Minibinder variants against a Bacillota transcriptional regulator-like protein

Our target is a transcriptional regulator-like protein from Bacillota: MIYGHTVNRTARKFSKYLNELLDPLGLFSSQWGVILCLHDRGPCSQTELCEYLSVEAPTMTRTLARLEKIGYVERRRAKDRRAYHVSLTPHAMEMLGVWTQASEMTESIALKGIDDKDLEVFNKVLDQMNRNLDRQFAKVPKET

Our starting design is a minibinder of 87 residues: MPRFVRLLLIAAYLFLPEDEARVASRKTLEIARRGGGAAADGIEEYGEEVFSYIRENVPMPEDKRAMLDLYGKRLRQYIEEYREENA

Structure prediction before any mutation:
Amino acid sequence: MIYGHTVNRTARKFSKYLNELLDPLGLFSSQWGVILCLHDRGPCSQTELCEYLSVEAPTMTRTLARLEKIGYVERRRAKDRRAYHVSLTPHAMEMLGVWTQASEMTESIALKGIDDKDLEVFNKVLDQMNRNLDRQFAKVPKET
Amino acid sequence: MPRFVRLLLIAAYLFLPEDEARVASRKTLEIARRGGGAAADGIEEYGEEVFSYIRENVPMPEDKRAMLDLYGKRLRQYIEEYREENA
Repeated sequence: MIYGHTVNRTARKFSKYLNELLDPLGLFSSQWGVILCLHDRGPCSQTELCEYLSVEAPTMTRTLARLEKIGYVERRRAKDRRAYHVSLTPHAMEMLGVWTQASEMTESIALKGIDDKDLEVFNKVLDQMNRNLDRQFAKVPKET
Repeated sequence: MPRFVRLLLIAAYLFLPEDEARVASRKTLEIARRGGGAAADGIEEYGEEVFSYIRENVPMPEDKRAMLDLYGKRLRQYIEEYREENA
């Protein structure tokens, strides 16, 4: 078993199902990820969003442009003018409850019949895998 | 599968109790087998019945009700789009 492939396949299934529920609501799962991040963390630079969501800059640029066009995010010049901060619009804030329902329903469907003890172990395993990978990246110096 | 059929199937499982969702899903698929405009007409009528039933009989929080209302509006939109494309 190659655990990386299994994890990636499961993530794609989560995204596919969430897209089915969000489509009638006018949103894609990748856009929901950005919106949720902005809601939980407040206004963020594009660089911060890329880091938090593990998304490449060109992909994030396209996602933010679409969200801005449909009126869910806005860009504001930071006080020092060196970065733009992205924040949710009032329109997006009004829709949060509806999108959250779709997200929670996806979770409920995916987790049906799984014991809480198994989910606790699952979380611990994923956390350890993430820490192991992060530790390896920390050994490789990065600019910026 | 037409978008209006898929939407109604998804809505049934999201908003109805399991036994009722199975019944609604089966009837939705039976109507869909009529094909073309007959399927669109049948799903429009049955979809309205299903959404009305859910609104009247299934208690839910405000955000979930707003989601239901958006699904209902989108079903009508998908049927209108289908009819325009196949007029």

The site is mostly helical. One stretch of the target supplies Y17, E20, L21, D23, P24, L25 and the loop residue G26, and another supplies M95, G97, V98, Q101, A102, M105 and I109. The binder meets them with helix 1, where R3 and R6 form salt bridges and L7, L10's neighbours in sequence aside, shares the packing with I10 and L14, and with helix 4, through D63, K64, M67, L70, Y71, R74 and Y78.

Every structure and binding verdict here comes from computation, with no experiment behind it. Each round is compared with the best design so far, which we call the reference.

Round 1. We begin with E18Q/R74W, and computed binding goes down. In the reference, binder E18 on helix 2 has no lasting contact with the target, while R74 rests on target P24 and hydrogen-bonds to the backbone of D23. The variant cannot be placed reliably, and we cannot separate the two mutations, so we keep neither.

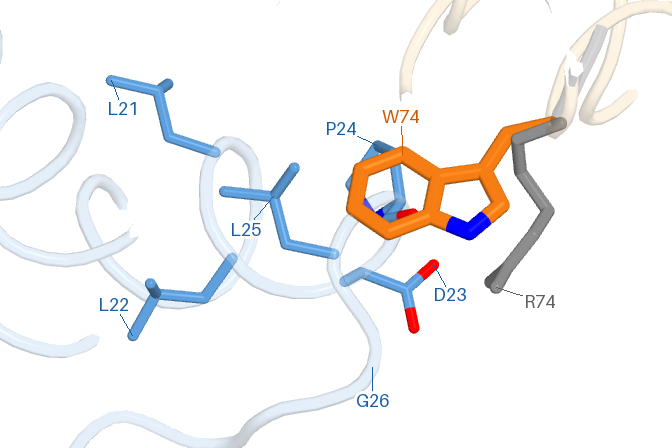
R74W overlaid on the earlier design's pose near target D23, P24 and L25, with the old side chain gray, the new one orange and target residues blue. Each close-up shows one of several predicted models, with close polar atoms joined by dashes; the text follows the consensus of the predictions, so the two can differ.

Round 2. With Y78W, predicted affinity rises. The tyrosine on helix 4 hydrogen-bonds to target D23, whereas tryptophan lies against both D23 and P24. Binder R74 also moves its backbone hydrogen bond from target D23 to P24. The broader ring plausibly covers this surface better, and the variant becomes the reference.

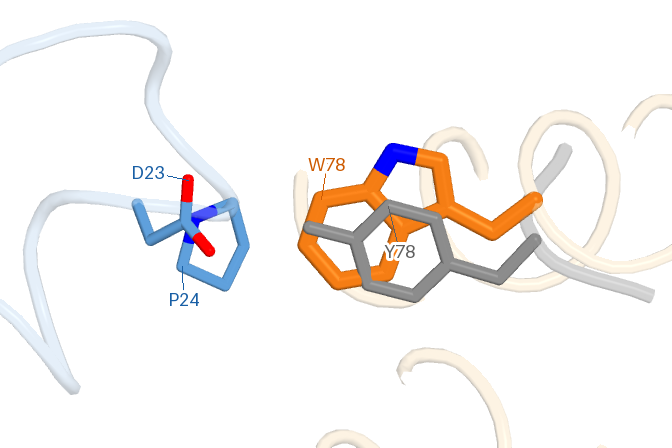
Y78W beside target D23 and P24.

Round 3. M67Y gives a far poorer predicted binder. The methionine on helix 4 nestles among target L21, L25, V98, Q101, A102 and M105. With tyrosine, no dependable binding arrangement emerges, so we can only infer that a rigid ring with a polar tip fits this largely nonpolar pocket badly. Methionine stays.

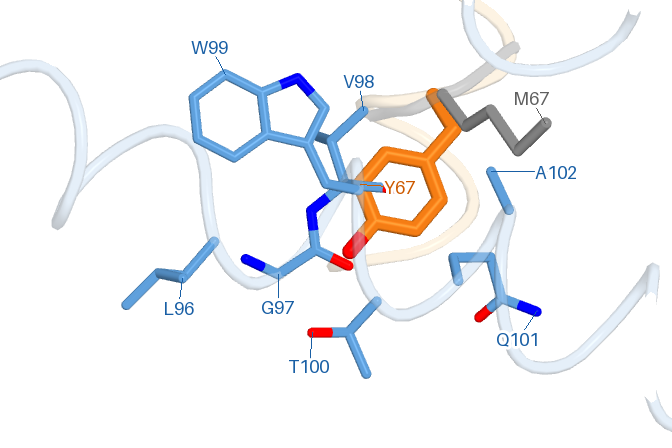
M67Y overlaid on the earlier design's pose, near target V98, Q101 and A102.

Round 4. A66I leaves computed binding essentially unchanged. Alanine on helix 4 only grazes target V98. Isoleucine makes fuller contact, but binder L70 loses its own contact with that valine. The gain and loss may cancel, and the reference keeps alanine.

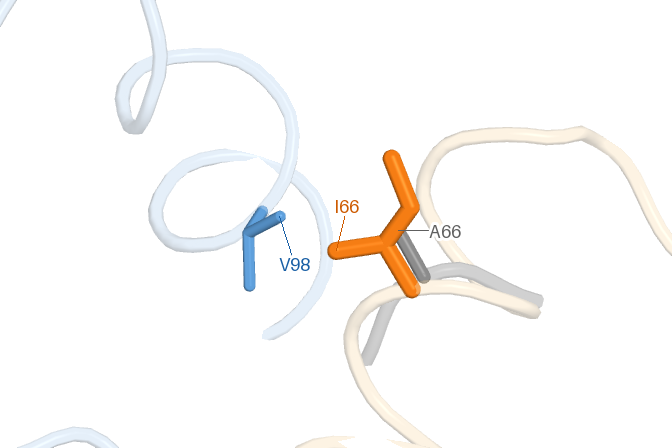
A66I next to target V98.

Round 5. Next comes I10L/D63N, and predicted binding is stronger. On helix 1, isoleucine touches target E20, and leucine reaches L21 as well. On helix 4, asparagine sits against target G97 just as aspartate does. Extra nonpolar contact could help, as could removing a charge, but neither mutation is tested alone. Both go forward.

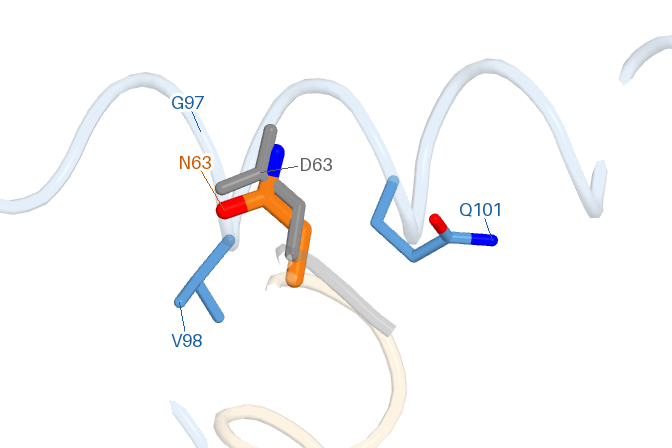
D63N with target G97, V98 and Q101.

Round 6. With A66M, predicted affinity holds about level. Methionine closes the gap that alanine leaves to target V98, this time without displacing another contact. Since neither larger side chain helps, more contact with this valine seems to be worth little. We retain A66.

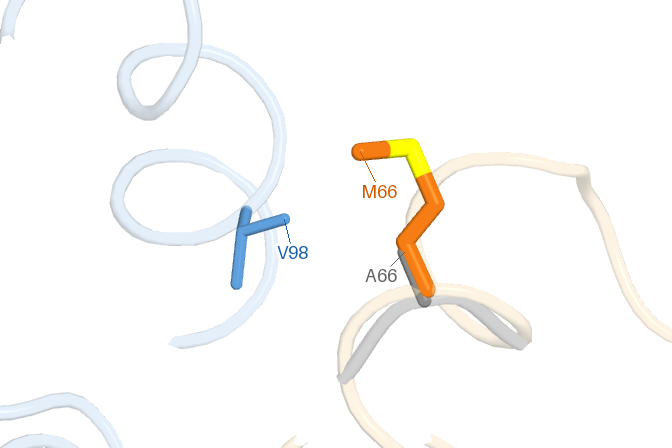
A66M next to target V98.

Round 7. Y71M is far inferior by the score. This tyrosine on helix 4 hydrogen-bonds to the backbone of target L21 and leans on P24 and L25. Methionine keeps only the P24 contact, and binder K64 also comes away from target M105. The combination of a ring for packing and a hydroxyl for bonding probably matters here, and tyrosine stays.

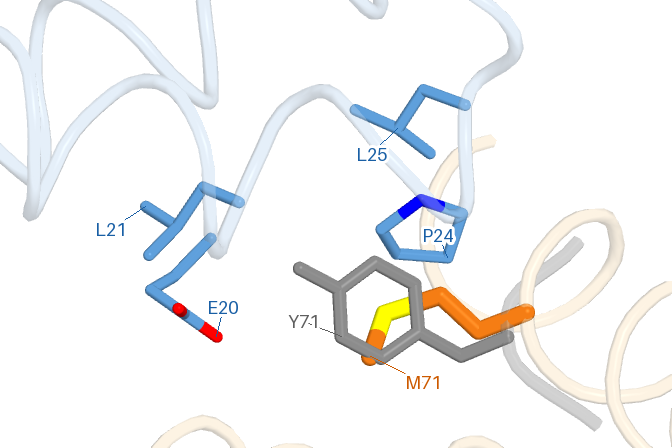
Y71M among target E20, L21, P24 and L25.

Round 8. For L75H, computed binding goes up. Neither leucine nor histidine at this helix 4 position touches the target consistently, so the contacts do not explain the gain. An effect within the binder is possible, though unproven. H75 joins the reference.

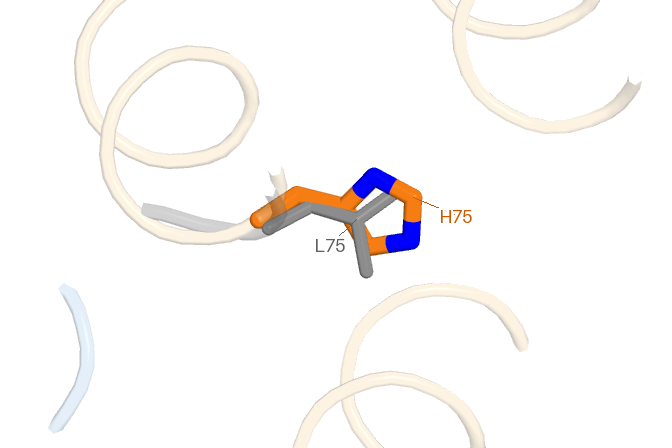
L75H, with no target residue near enough to be drawn.

Round 9. With L14F, predicted affinity falls. Phenylalanine on helix 1 keeps leucine's contacts with target L21 and M105 and extends to I109. However, binder L10 and M67 both lose touch with target L21. The larger ring seems to gain its reach at the expense of its neighbours, so we stay with leucine.

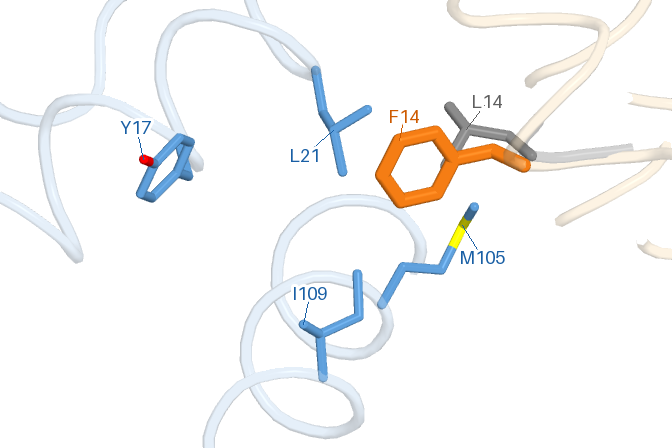
L14F among target Y17, L21, M105 and I109.

Round 10. R74M makes predicted binding much weaker. Methionine still lies against target P24, as arginine does, but its side chain cannot donate the hydrogen bond to that residue's backbone. This suggests that nonpolar contact is only part of the arginine's job. The reference is unchanged.

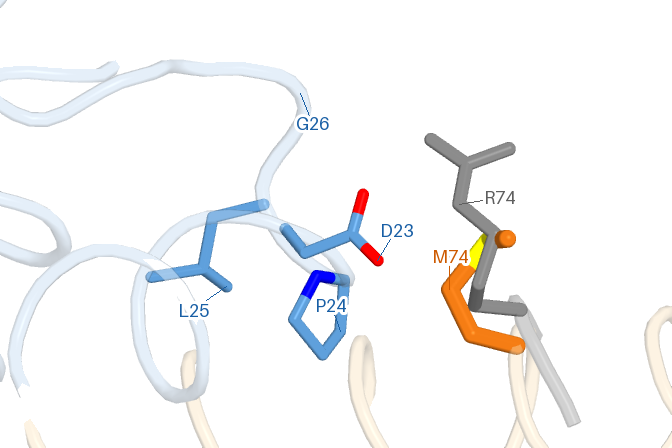
R74M near target D23, P24, L25 and G26.

Round 11. At the same position, R74Y sends computed binding sharply down. Tyrosine also preserves the contact with target P24 and loses the backbone hydrogen bond. Its hydroxyl could donate one in principle, but the rigid ring presumably cannot position it as arginine's flexible chain positions its own donors. We keep R74.

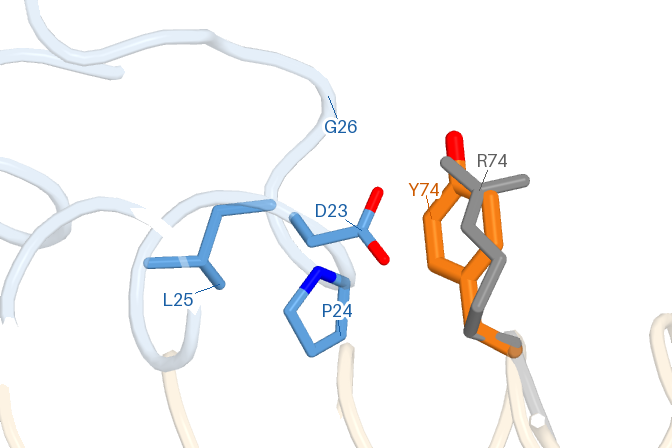
R74Y near target D23, P24, L25 and G26.

Round 12. L7K is a much poorer predicted binder. Leucine on helix 1 rests on target P24. Lysine instead forms salt bridges with target E20 and D23, lies along D23 and hydrogen-bonds to the backbone of E20. Binder L10 picks up contact with E20, while R74 loses its bond to the target P24 backbone. The new polar contacts apparently cannot repay the losses around that proline, and leucine remains.

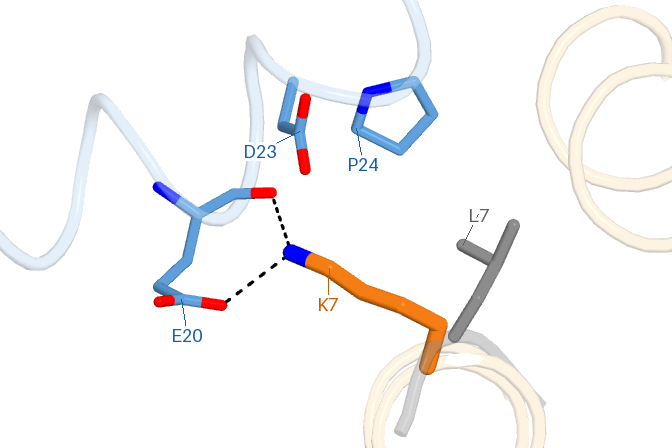
L7K with target E20, D23 and P24.

Round 13. With R3Q, predicted affinity falls steeply. Arginine on helix 1 pairs with the negative charge of target D23, whereas the shorter, neutral glutamine finds no stable partner on the target. Further away, binder K64 leaves target M105, M67 leaves target L21, and R74 loses its backbone hydrogen bond. The salt bridge may help seat the whole binder, and we keep R3.

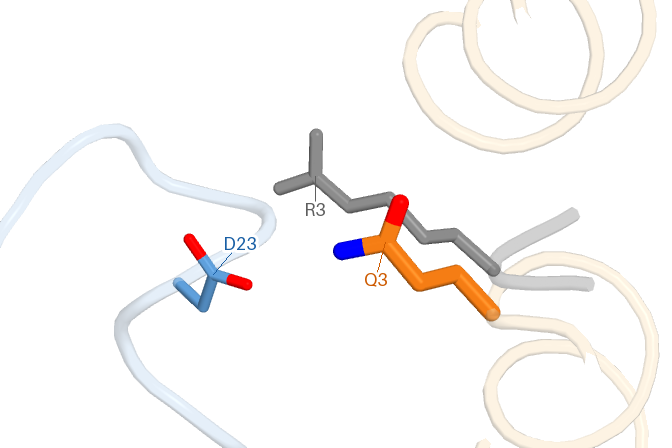
R3Q beside target D23.

Round 14. Y13E is superior by the score. Tyrosine on helix 1 only brushes target Y17 and I109, and glutamate makes no persistent target contact. The ring looks dispensable, but no new interaction accounts for the improvement. This variant becomes the reference.

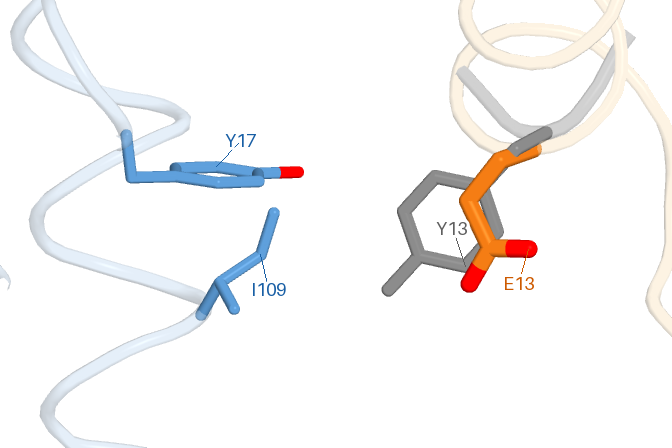
Y13E with target Y17 and I109.

Round 15. Predicted binding is weaker with K64L. On helix 4, lysine and leucine both lie against target Q101 and M105, so the contacts leave the difference unexplained. Perhaps a flexible chain with a charged tip suits this partly polar spot better than a branched, nonpolar one. Lysine stays.

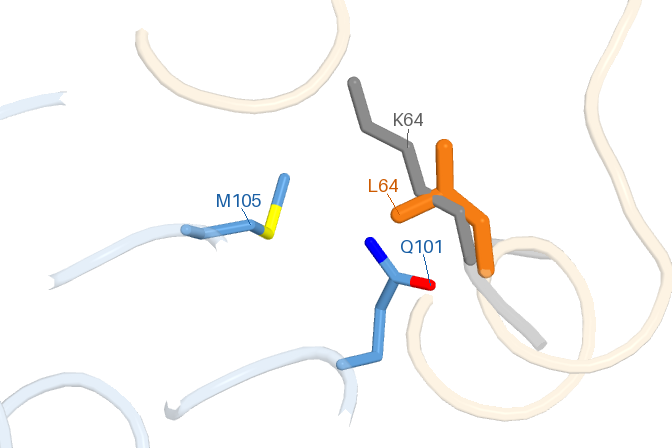
K64L beside target Q101 and M105.

Round 16. For M67D, computed binding goes down by a wide margin. The variant has no trustworthy placement on the target, so its contacts are unknown. Aspartate is short and charged, and it would probably both underfill methionine's pocket and be costly to bury among target L21, L25 and V98. The reference keeps M67.

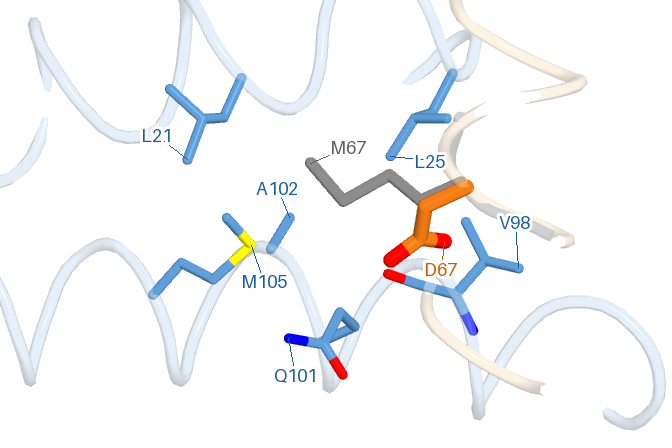
M67D overlaid on the earlier design's pose, among target L21, L25, V98 and M105.

Round 17. R74P is inferior by the score. Proline keeps arginine's contact with target P24 but has no donor for the backbone hydrogen bond, the same loss we see with methionine and tyrosine. It may also strain helix 4. Arginine is retained.

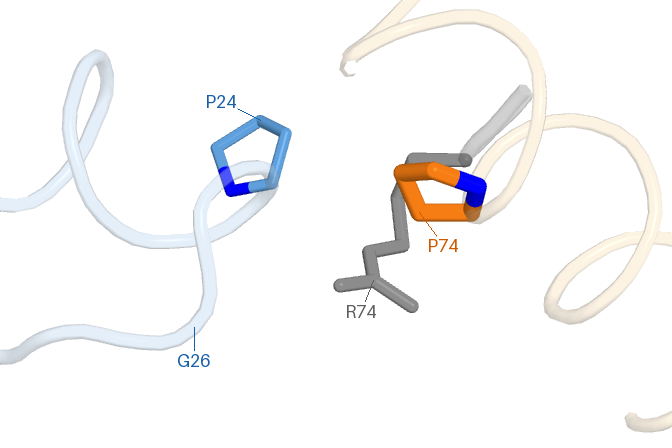
R74P near target P24 and G26.

Round 18. With L14W/M67W, predicted affinity falls a long way. Binder W14 keeps target L21 and M105 and adds I109, while W67 touches the same residues as methionine. Binder K64, though, loses target M105. Crowding by the large rings is a reasonable guess, but we cannot assign the loss to either mutation, and neither is kept.

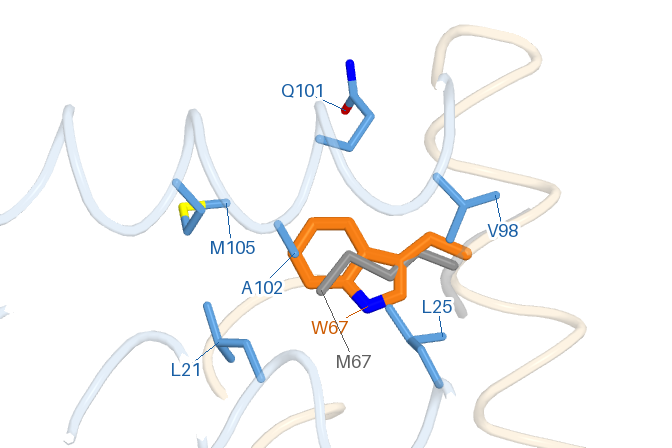
M67W among target L21, L25, V98, Q101, A102 and M105.

The best design overall is the reference from round 14: MPRFVRLLLLAAELFLPEDEARVASRKTLEIARRGGGAAADGIEEYGEEVFSYIRENVPMPENKRAMLDLYGKRHRQWIEEYREENA

It carries I10L/Y13E/D63N/L75H/Y78W. It is a far better predicted binder than the starting design, and its interface is modelled with confidence.

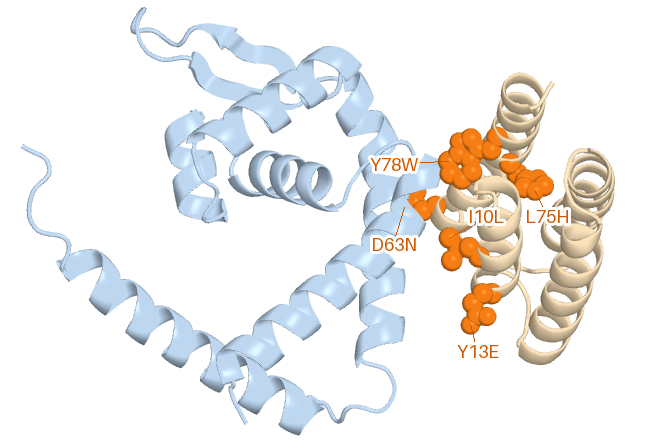
The whole final complex, with the target pale blue, the binder pale orange and side chains that differ from the start as orange spheres.

So what does this target want? The predictions favor a nonpolar core with side chains of moderate size. Binder M67 occupies the pocket lined by target L21, L25, V98, Q101, A102 and M105, with leucines at binder positions 10, 14 and 70 covering the surrounding surface. Beside that core, lysine is preferred to leucine at binder position 64, and N63 rests on target G97, although N63 and L10 are supported only as a pair.

Around target P24, the predictions favor close packing combined with hydrogen bonds to the target backbone. That means leucine at binder position 7, tryptophan at 78, tyrosine at 71 bonding to target L21, and arginine at 74 bonding to P24. Arginine is also favored over glutamine at binder position 3, even though its salt bridge to target D23 is not among the final model's contacts. Binder E13 and H75 improve predicted binding without any steady hold on the target.

The predictions argue against aromatic or acidic replacements for binder M67, large rings at position 14, lysine at 7, and anything that gives up the hydrogen bonds from 71 or 74. Extra bulk at 66 brings no computed gain. On this surface, a new contact has to be weighed against what the neighbouring residues lose.